Scientist: An arginine stands out on a loop of our target, the thiamine biosynthesis protein ThiS, beside a stretch of hydrophobic side chains. The binder is a nanobody, numbered sequentially rather than by an antibody scheme.

Target: MSNQINLQVNGETRNCLSPITLPKLLQQLGFNPRLVAVEYNGEILHNQFWTETQIKNGDRLEVVTIVGGG

Starting nanobody: QVQLQESGGGLVQAGGSLRVSCAASGRSIRTLVMAWFRQAPGKEREFLAAMDLDGETDYGDSVRGRFTISRDYAKNSVDLQLDGLRPEDTAVYYCAALDLGRPSGSVSELLYWGQGTQVTVSS

This is the structural model for those sequences.
Amino acid sequence: MSNQINLQVNGETRNCLSPITLPKLLQQLGFNPRLVAVEYNGEILHNQFWTETQIKNGDRLEVVTIVGGG
Amino acid sequence: QVQLQESGGGLVQAGGSLRVSCAASGRSIRTLVMAWFRQAPGKEREFLAAMDLDGETDYGDSVRGRFTISRDYAKNSVDLQLDGLRPEDTAVYYCAALDLGRPSGSVSELLYWGQGTQVTVSS
């Protein structure tokens, strides 16, 4: 059974169902995973580690996308 | 630290072509996601094209089929070929880079912009 969890994304609360991989989470949040950098709980998380990272309730993401107009 | 220098802008007649180039220094373009934007006076900045680390491309709807992004590893540059130019393509064209190879720091510090190059299309 999937569990709803809450995250901080760029300073705002967002919801998703756990378990989820980071690339899929980014897509659900409206980002293109190929065109972003991610800071996970205060540390840059390179994309080679994204699928092995367990996203947990209360996690904090800072996401920068090159294609976002602002 | 990454520095970006655009070049190749200028005046061209409608229907013409122009190639703008973005040379990167401080980092290899192999570690940079790079993109082109433009901004005309009084308008919001518009996304044109991006290239990821694997060389896959994305284009804005208004320019798909007319503009082509490519890499030049020898010059460490990312170029945008502008074909079928129209007066409404007149703008300052900006290069941006997202440095995915940097090991530490805040992600907000990974995004870099060039100074821009003017493209003017006469009717």

Colleague: That arginine is the target's R34. All structures here, and all verdicts on whether binding rises, falls or holds, are computed rather than measured.

Scientist: Binder D52, in CDR2, lies against R34 and forms a salt bridge with it. Suppose we introduce D52Q. What happens to binding?

Colleague: Predicted binding drops sharply, and no reliable pose emerges. Glutamine is neutral and longer, so it probably spoils a close charge pairing.

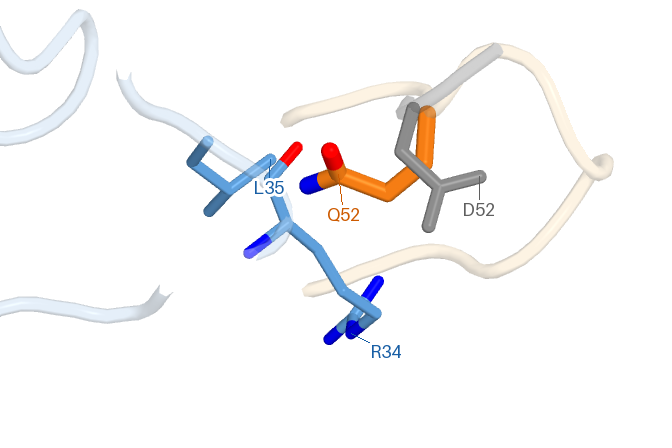
D52Q near target R34 and L35, overlaid on the parent's pose, with the old side chain gray, the new one orange and target residues blue. These views use one predicted model apiece and draw its polar contacts as dashes; some don't hold up in repeat predictions, and the text doesn't count them.

Scientist: Binder D58, also in CDR2, has its own salt bridge to R34. Summarise the consequence of D58E.

Colleague: Predicted binding is essentially unaltered. Glutamate keeps the bridge and reaches target L35, while binder F37 meets target G69. Those gains may be offset in CDR3, where L100 loses its backbone hydrogen bond to target H46 and L111 leaves target V64.

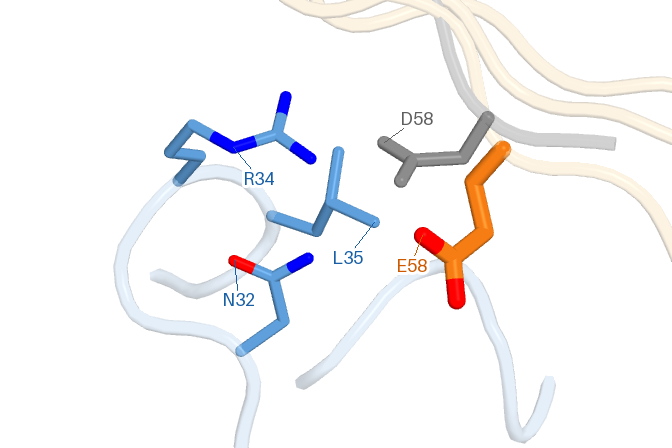
D58E with target N32, R34 and L35.

Scientist: That CDR3 leucine, L111, rests on target V64 and I66. Could L111E weaken the interaction?

Colleague: Yes, the prediction is far weaker, with no dependable pose. A carboxylate probably cannot shed its water to sit on such a hydrophobic surface.

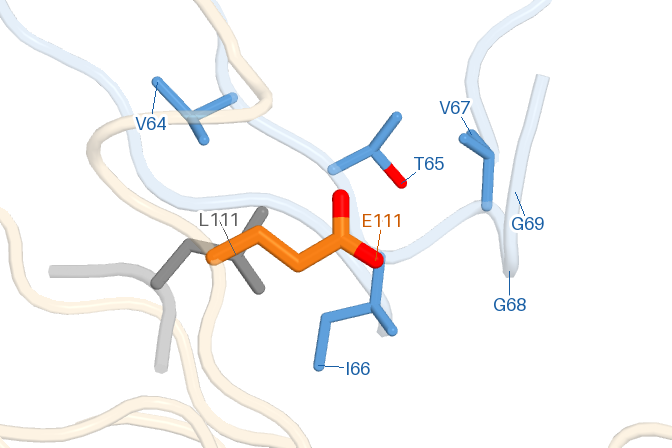
L111E with target residues V64 through G69.

Scientist: Binder P103, in CDR3, only grazes target H46. Sort P103S: stronger, weaker or no change?

Colleague: Stronger, as predicted, so it joins the parent sequence, our running best. Serine packs against H46. Removing proline's rigid ring may let the loop settle closer.

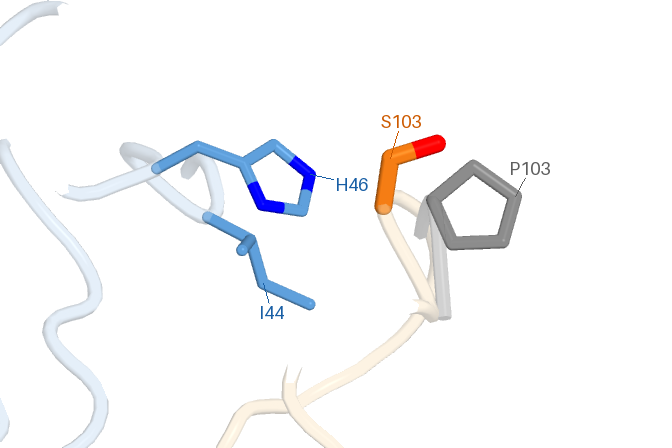
P103S with target I44 and H46.

Scientist: Return to binder D52 and its bridge to R34. What happens with D52E?

Colleague: Predicted binding decreases. Glutamate keeps the bridge and adds contact with target L35, but binder D58 loses its own bridge. Charge alone seems insufficient here, and the extra length may disturb the arrangement around the arginine.

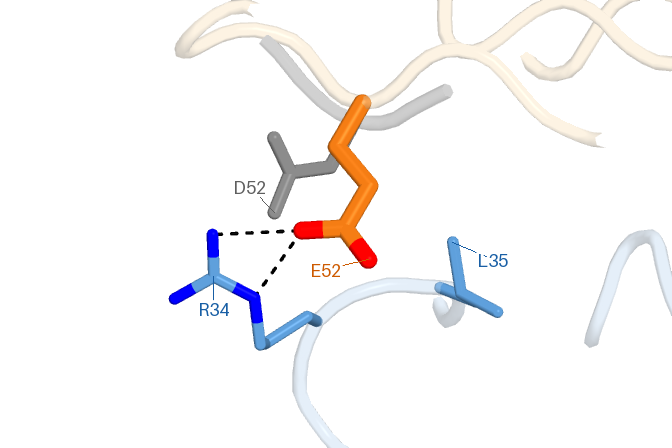
D52E with target R34 and L35.

Scientist: Summarise D52S+G105K. It replaces the same bridging aspartate, plus a CDR3 glycine that brushes target I44.

Colleague: Predicted binding is greatly reduced. Serine touches R34 without a salt bridge, and lysine only skims target E39 and G42. Losing the bridge is a plausible cause, given D52Q, but either mutation could contribute.

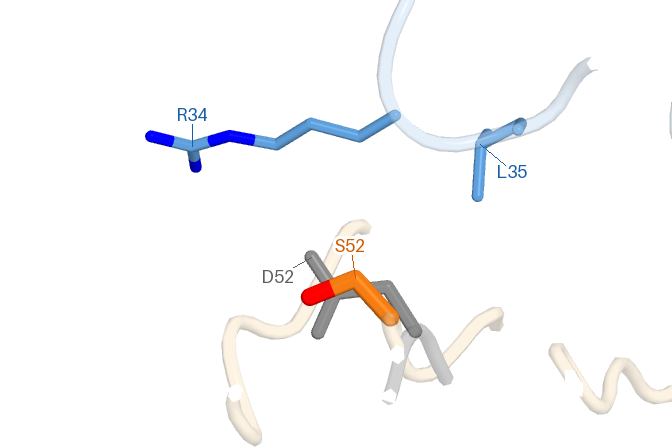
D52S with target R34 and L35.

Scientist: Binder D58 bridges to R34, and S104 in CDR3 hardly reaches target I44. Could D58Y+S104D weaken the interaction?

Colleague: Unlikely; it is predicted to strengthen it, and both mutations enter the parent sequence. Tyrosine gives up the bridge and lies on target L35, while binder D54 now pairs with R34. D104 remains marginal. An aromatic ring suits a leucine neighbour, though this trial cannot apportion the credit.

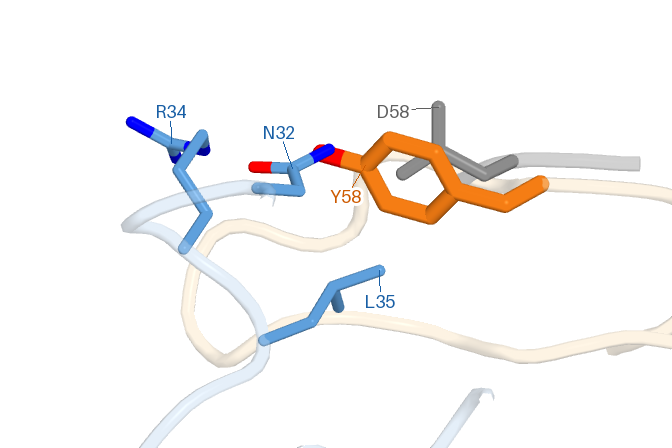
D58Y with target N32, R34 and L35.

Scientist: Binder S103 sits against target H46. Where does S103V fall: stronger, weaker or unchanged?

Colleague: Unchanged in the prediction, so serine stays. Valine also packs on H46, which suggests the earlier gain owes more to replacing proline than to serine's hydroxyl.

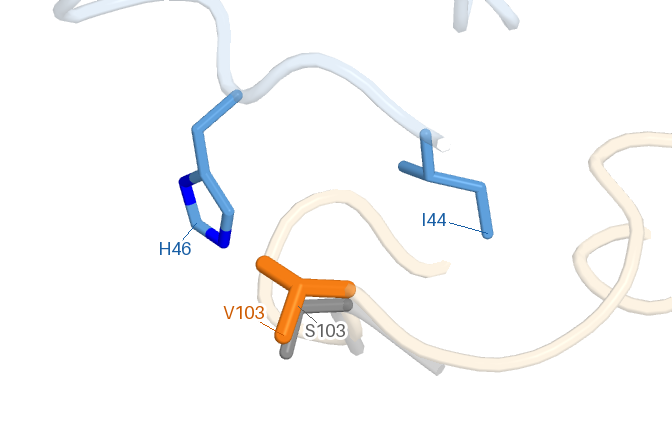
S103V with target I44 and H46.

Scientist: In CDR3, G101 grazes target H46 and L110 rests on target I44. What if we introduce G101L+L110V?

Colleague: Predicted binding falls steeply. L101 still hardly touches H46, and the shorter V110 only brushes target A37 and I44. Lost hydrophobic contact could be responsible, as could the loss of a flexible glycine.

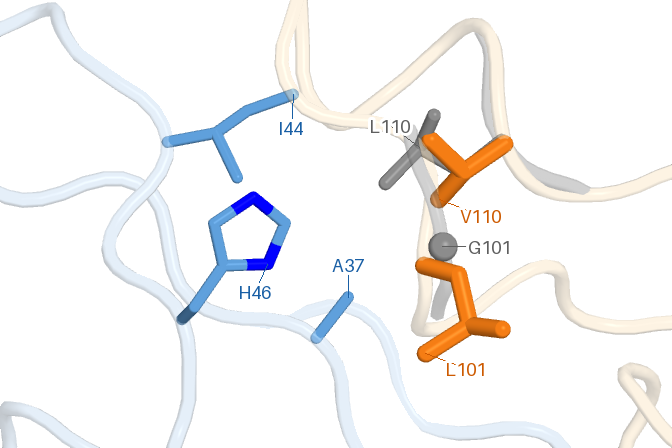
G101L+L110V with target A37, I44 and H46.

Scientist: Binder S106, in CDR3, hydrogen-bonds to target E39. Summarise the effect of S106R.

Colleague: Enhanced binding is predicted, and the parent sequence takes the mutation. Arginine lies along E39 and forms a salt bridge. Its reach and positive charge probably suit this acidic strand residue better than a short hydroxyl does.

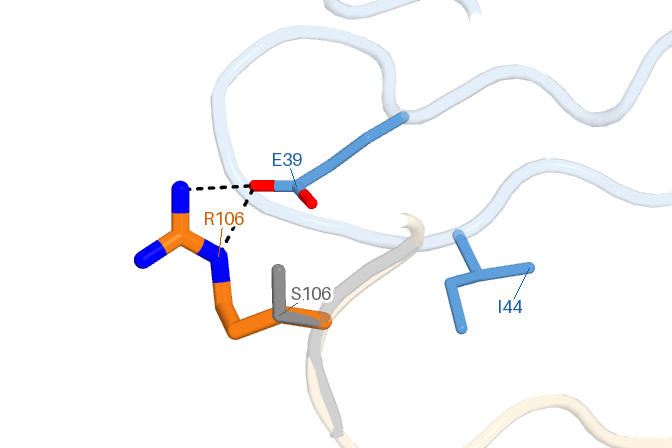
S106R with target E39 and I44.

Scientist: Back to binder L110, on target I44. Could L110P weaken the interaction?

Colleague: Yes, predicted binding is much weaker. Proline leaves I44 for target V64, and the contacts shift more widely. Binder L98 gains V64 and L100 gains target V36. In the framework, F37 moves from target V67 and G69 to I66, and R45 loses a hydrogen bond to G69's backbone. Proline probably reshapes CDR3 and unseats its neighbours.

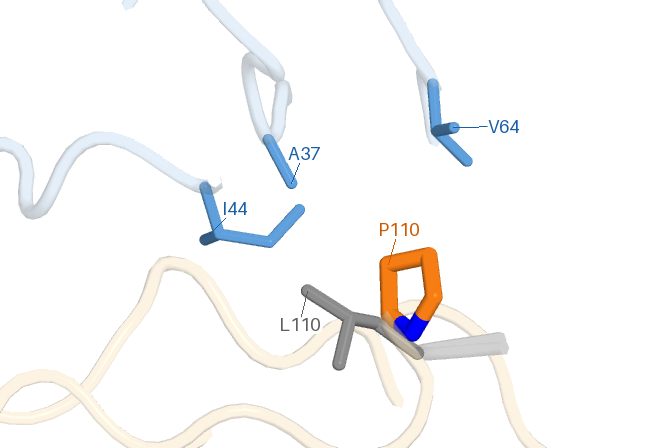
L110P with target A37, I44 and V64.

Scientist: Binder D54, in CDR2, now lies against R34 in a salt bridge. Is D54N stronger, weaker or no different?

Colleague: About the same, by prediction, and D54 is retained. Asparagine loses the bridge and scarcely touches R34. This bridge therefore seems dispensable, perhaps because D52 already pairs with the arginine.

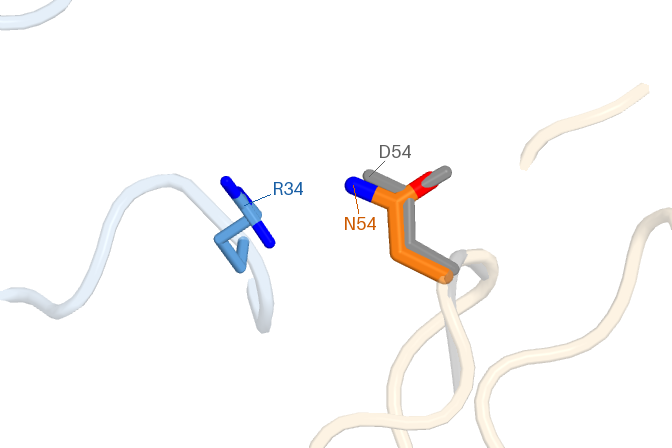
D54N with target R34.

Scientist: Binder L100 packs against target A37. Suppose we make L100F. What does binding do?

Colleague: It is predicted to decrease. The ring contacts target V36 instead, and binder R45 loses its hydrogen bond to G69. The extra bulk may nudge the nanobody out of position.

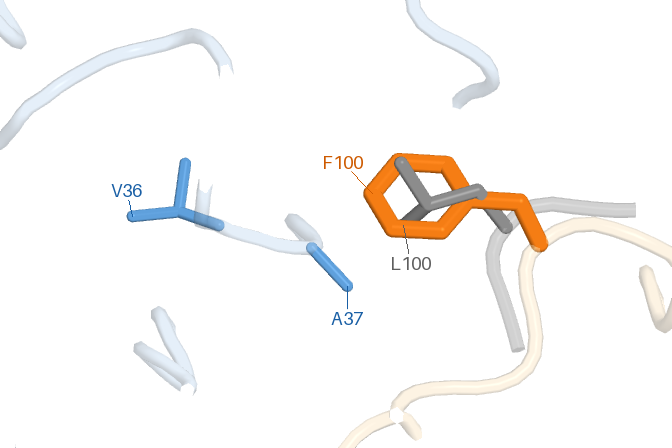
L100F with target V36 and A37.

Scientist: Binder D104 makes only glancing contact with target I44. Sum up D104M.

Colleague: Predicted binding is effectively unaltered, so the parent sequence stands. Methionine is just as peripheral, suggesting that the charge here matters little.

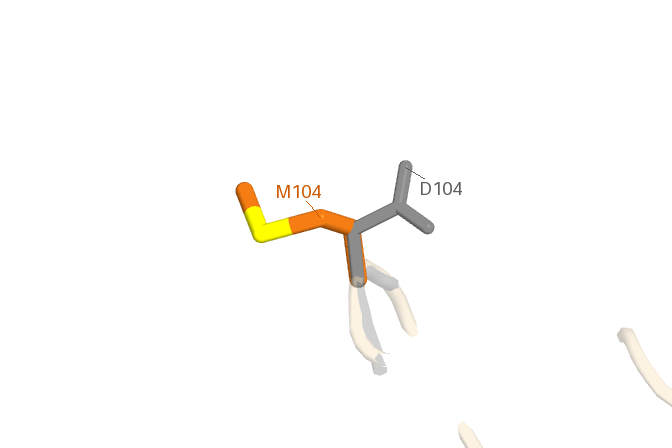
D104M, with no target residue close enough to be drawn.

Scientist: Could D104E, at that same spot near I44, weaken the interaction?

Colleague: Unlikely; predicted binding stays similar, and we keep aspartate. Glutamate also just brushes I44, and binder L111 slips off target V64 at no evident cost. This tolerance hints that D58Y drove the earlier paired gain, without proving it.

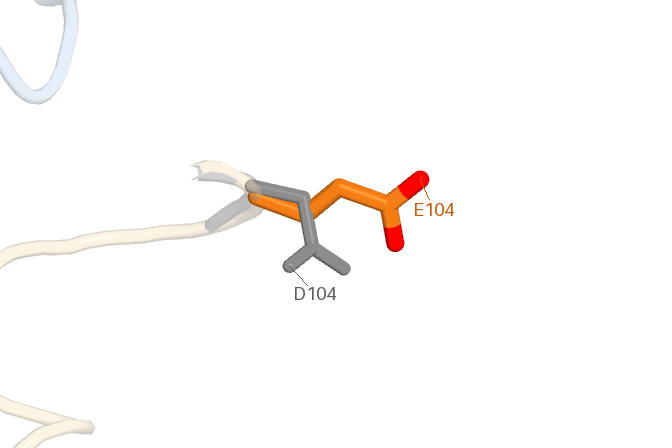
D104E, with no target residue near enough to be shown.

Scientist: Binder G105 also skims target I44. Sort G105N: stronger, weaker or no change?

Colleague: Weaker, according to the prediction. Asparagine touches I44 just as lightly, so the contacts don't explain it. The loop may need a backbone shape that glycine adopts most easily, which could also have counted against G105K.

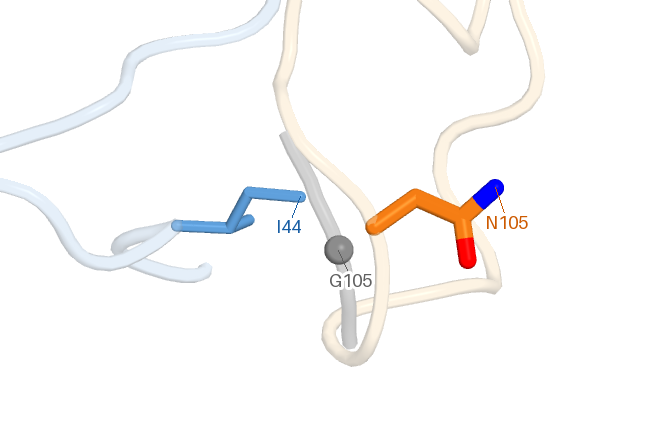
G105N with target I44.

Scientist: Binder R106 bridges to target E39. Next to it, V107 contacts target A37, V38, E39, E62 and V64, with a backbone hydrogen bond to E39. What happens with R106Y+V107I?

Colleague: Predicted binding decreases. Tyrosine has no salt bridge and hardly reaches E39, while isoleucine keeps the same neighbours but loses the hydrogen bond. Binder F37 and R45 also let go of the target's V67 and G69 region. Both mutations seem to loosen the hold on E39, so neither can be blamed alone.

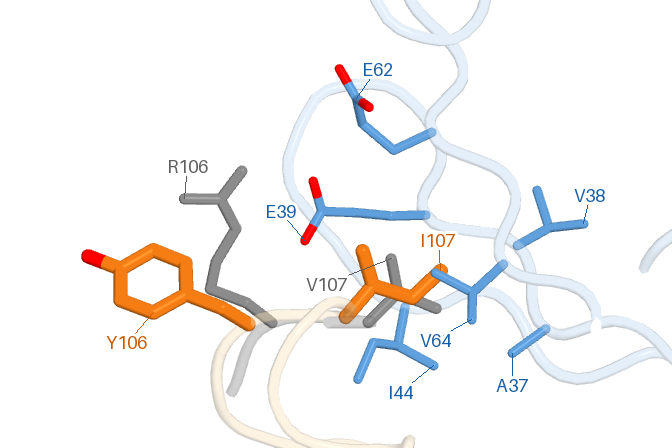
R106Y+V107I with target A37, V38, E39, I44, E62 and V64.

Scientist: Which design comes out best overall?

Colleague: The one carrying D58Y+P103S+S104D+S106R. It is predicted to bind far better than the starting nanobody, with a confidently modelled interface.

Final nanobody: QVQLQESGGGLVQAGGSLRVSCAASGRSIRTLVMAWFRQAPGKEREFLAAMDLDGETYYGDSVRGRFTISRDYAKNSVDLQLDGLRPEDTAVYYCAALDLGRSDGRVSELLYWGQGTQVTVSS

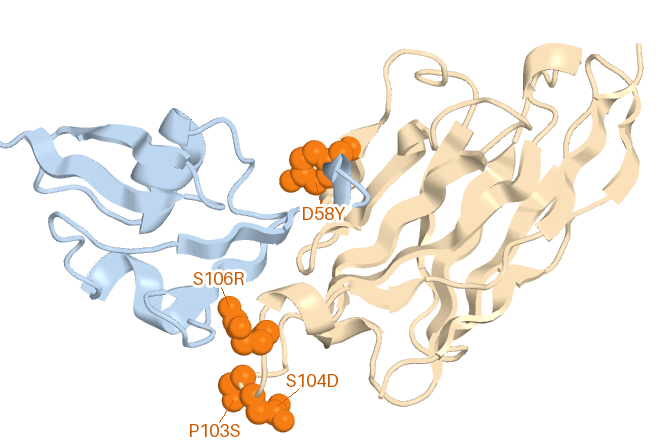
The final complex, with the target pale blue, the binder pale orange and side chains that differ from the start as orange spheres.

Scientist: So what does this target want from a binder?

Colleague: The predictions favor a charged partner at two places. Target R34 wants a short acid at binder position 52, while the bridge from 54 appears optional. Target E39 is best served by arginine at 106, with V107 supplying a backbone hydrogen bond and broad contact with the strands.

Elsewhere they favor hydrophobic packing. Binder Y58 covers target L35, and leucines at 100, 110 and 111 meet target A37, I44 and V64. Binder V33, A35, L98, F37 and F47 cover target I66 and V67, although the trials never vary them. Serine or valine at 103 suits target H46, and 104 is tolerant.

The changes to avoid are lengthening or neutralising D52, an acid at 111, an aromatic ring at 100, proline at 103 or 110, and replacing G105. Shortening L110 and replacing G101 are also suspect, though they appear only together.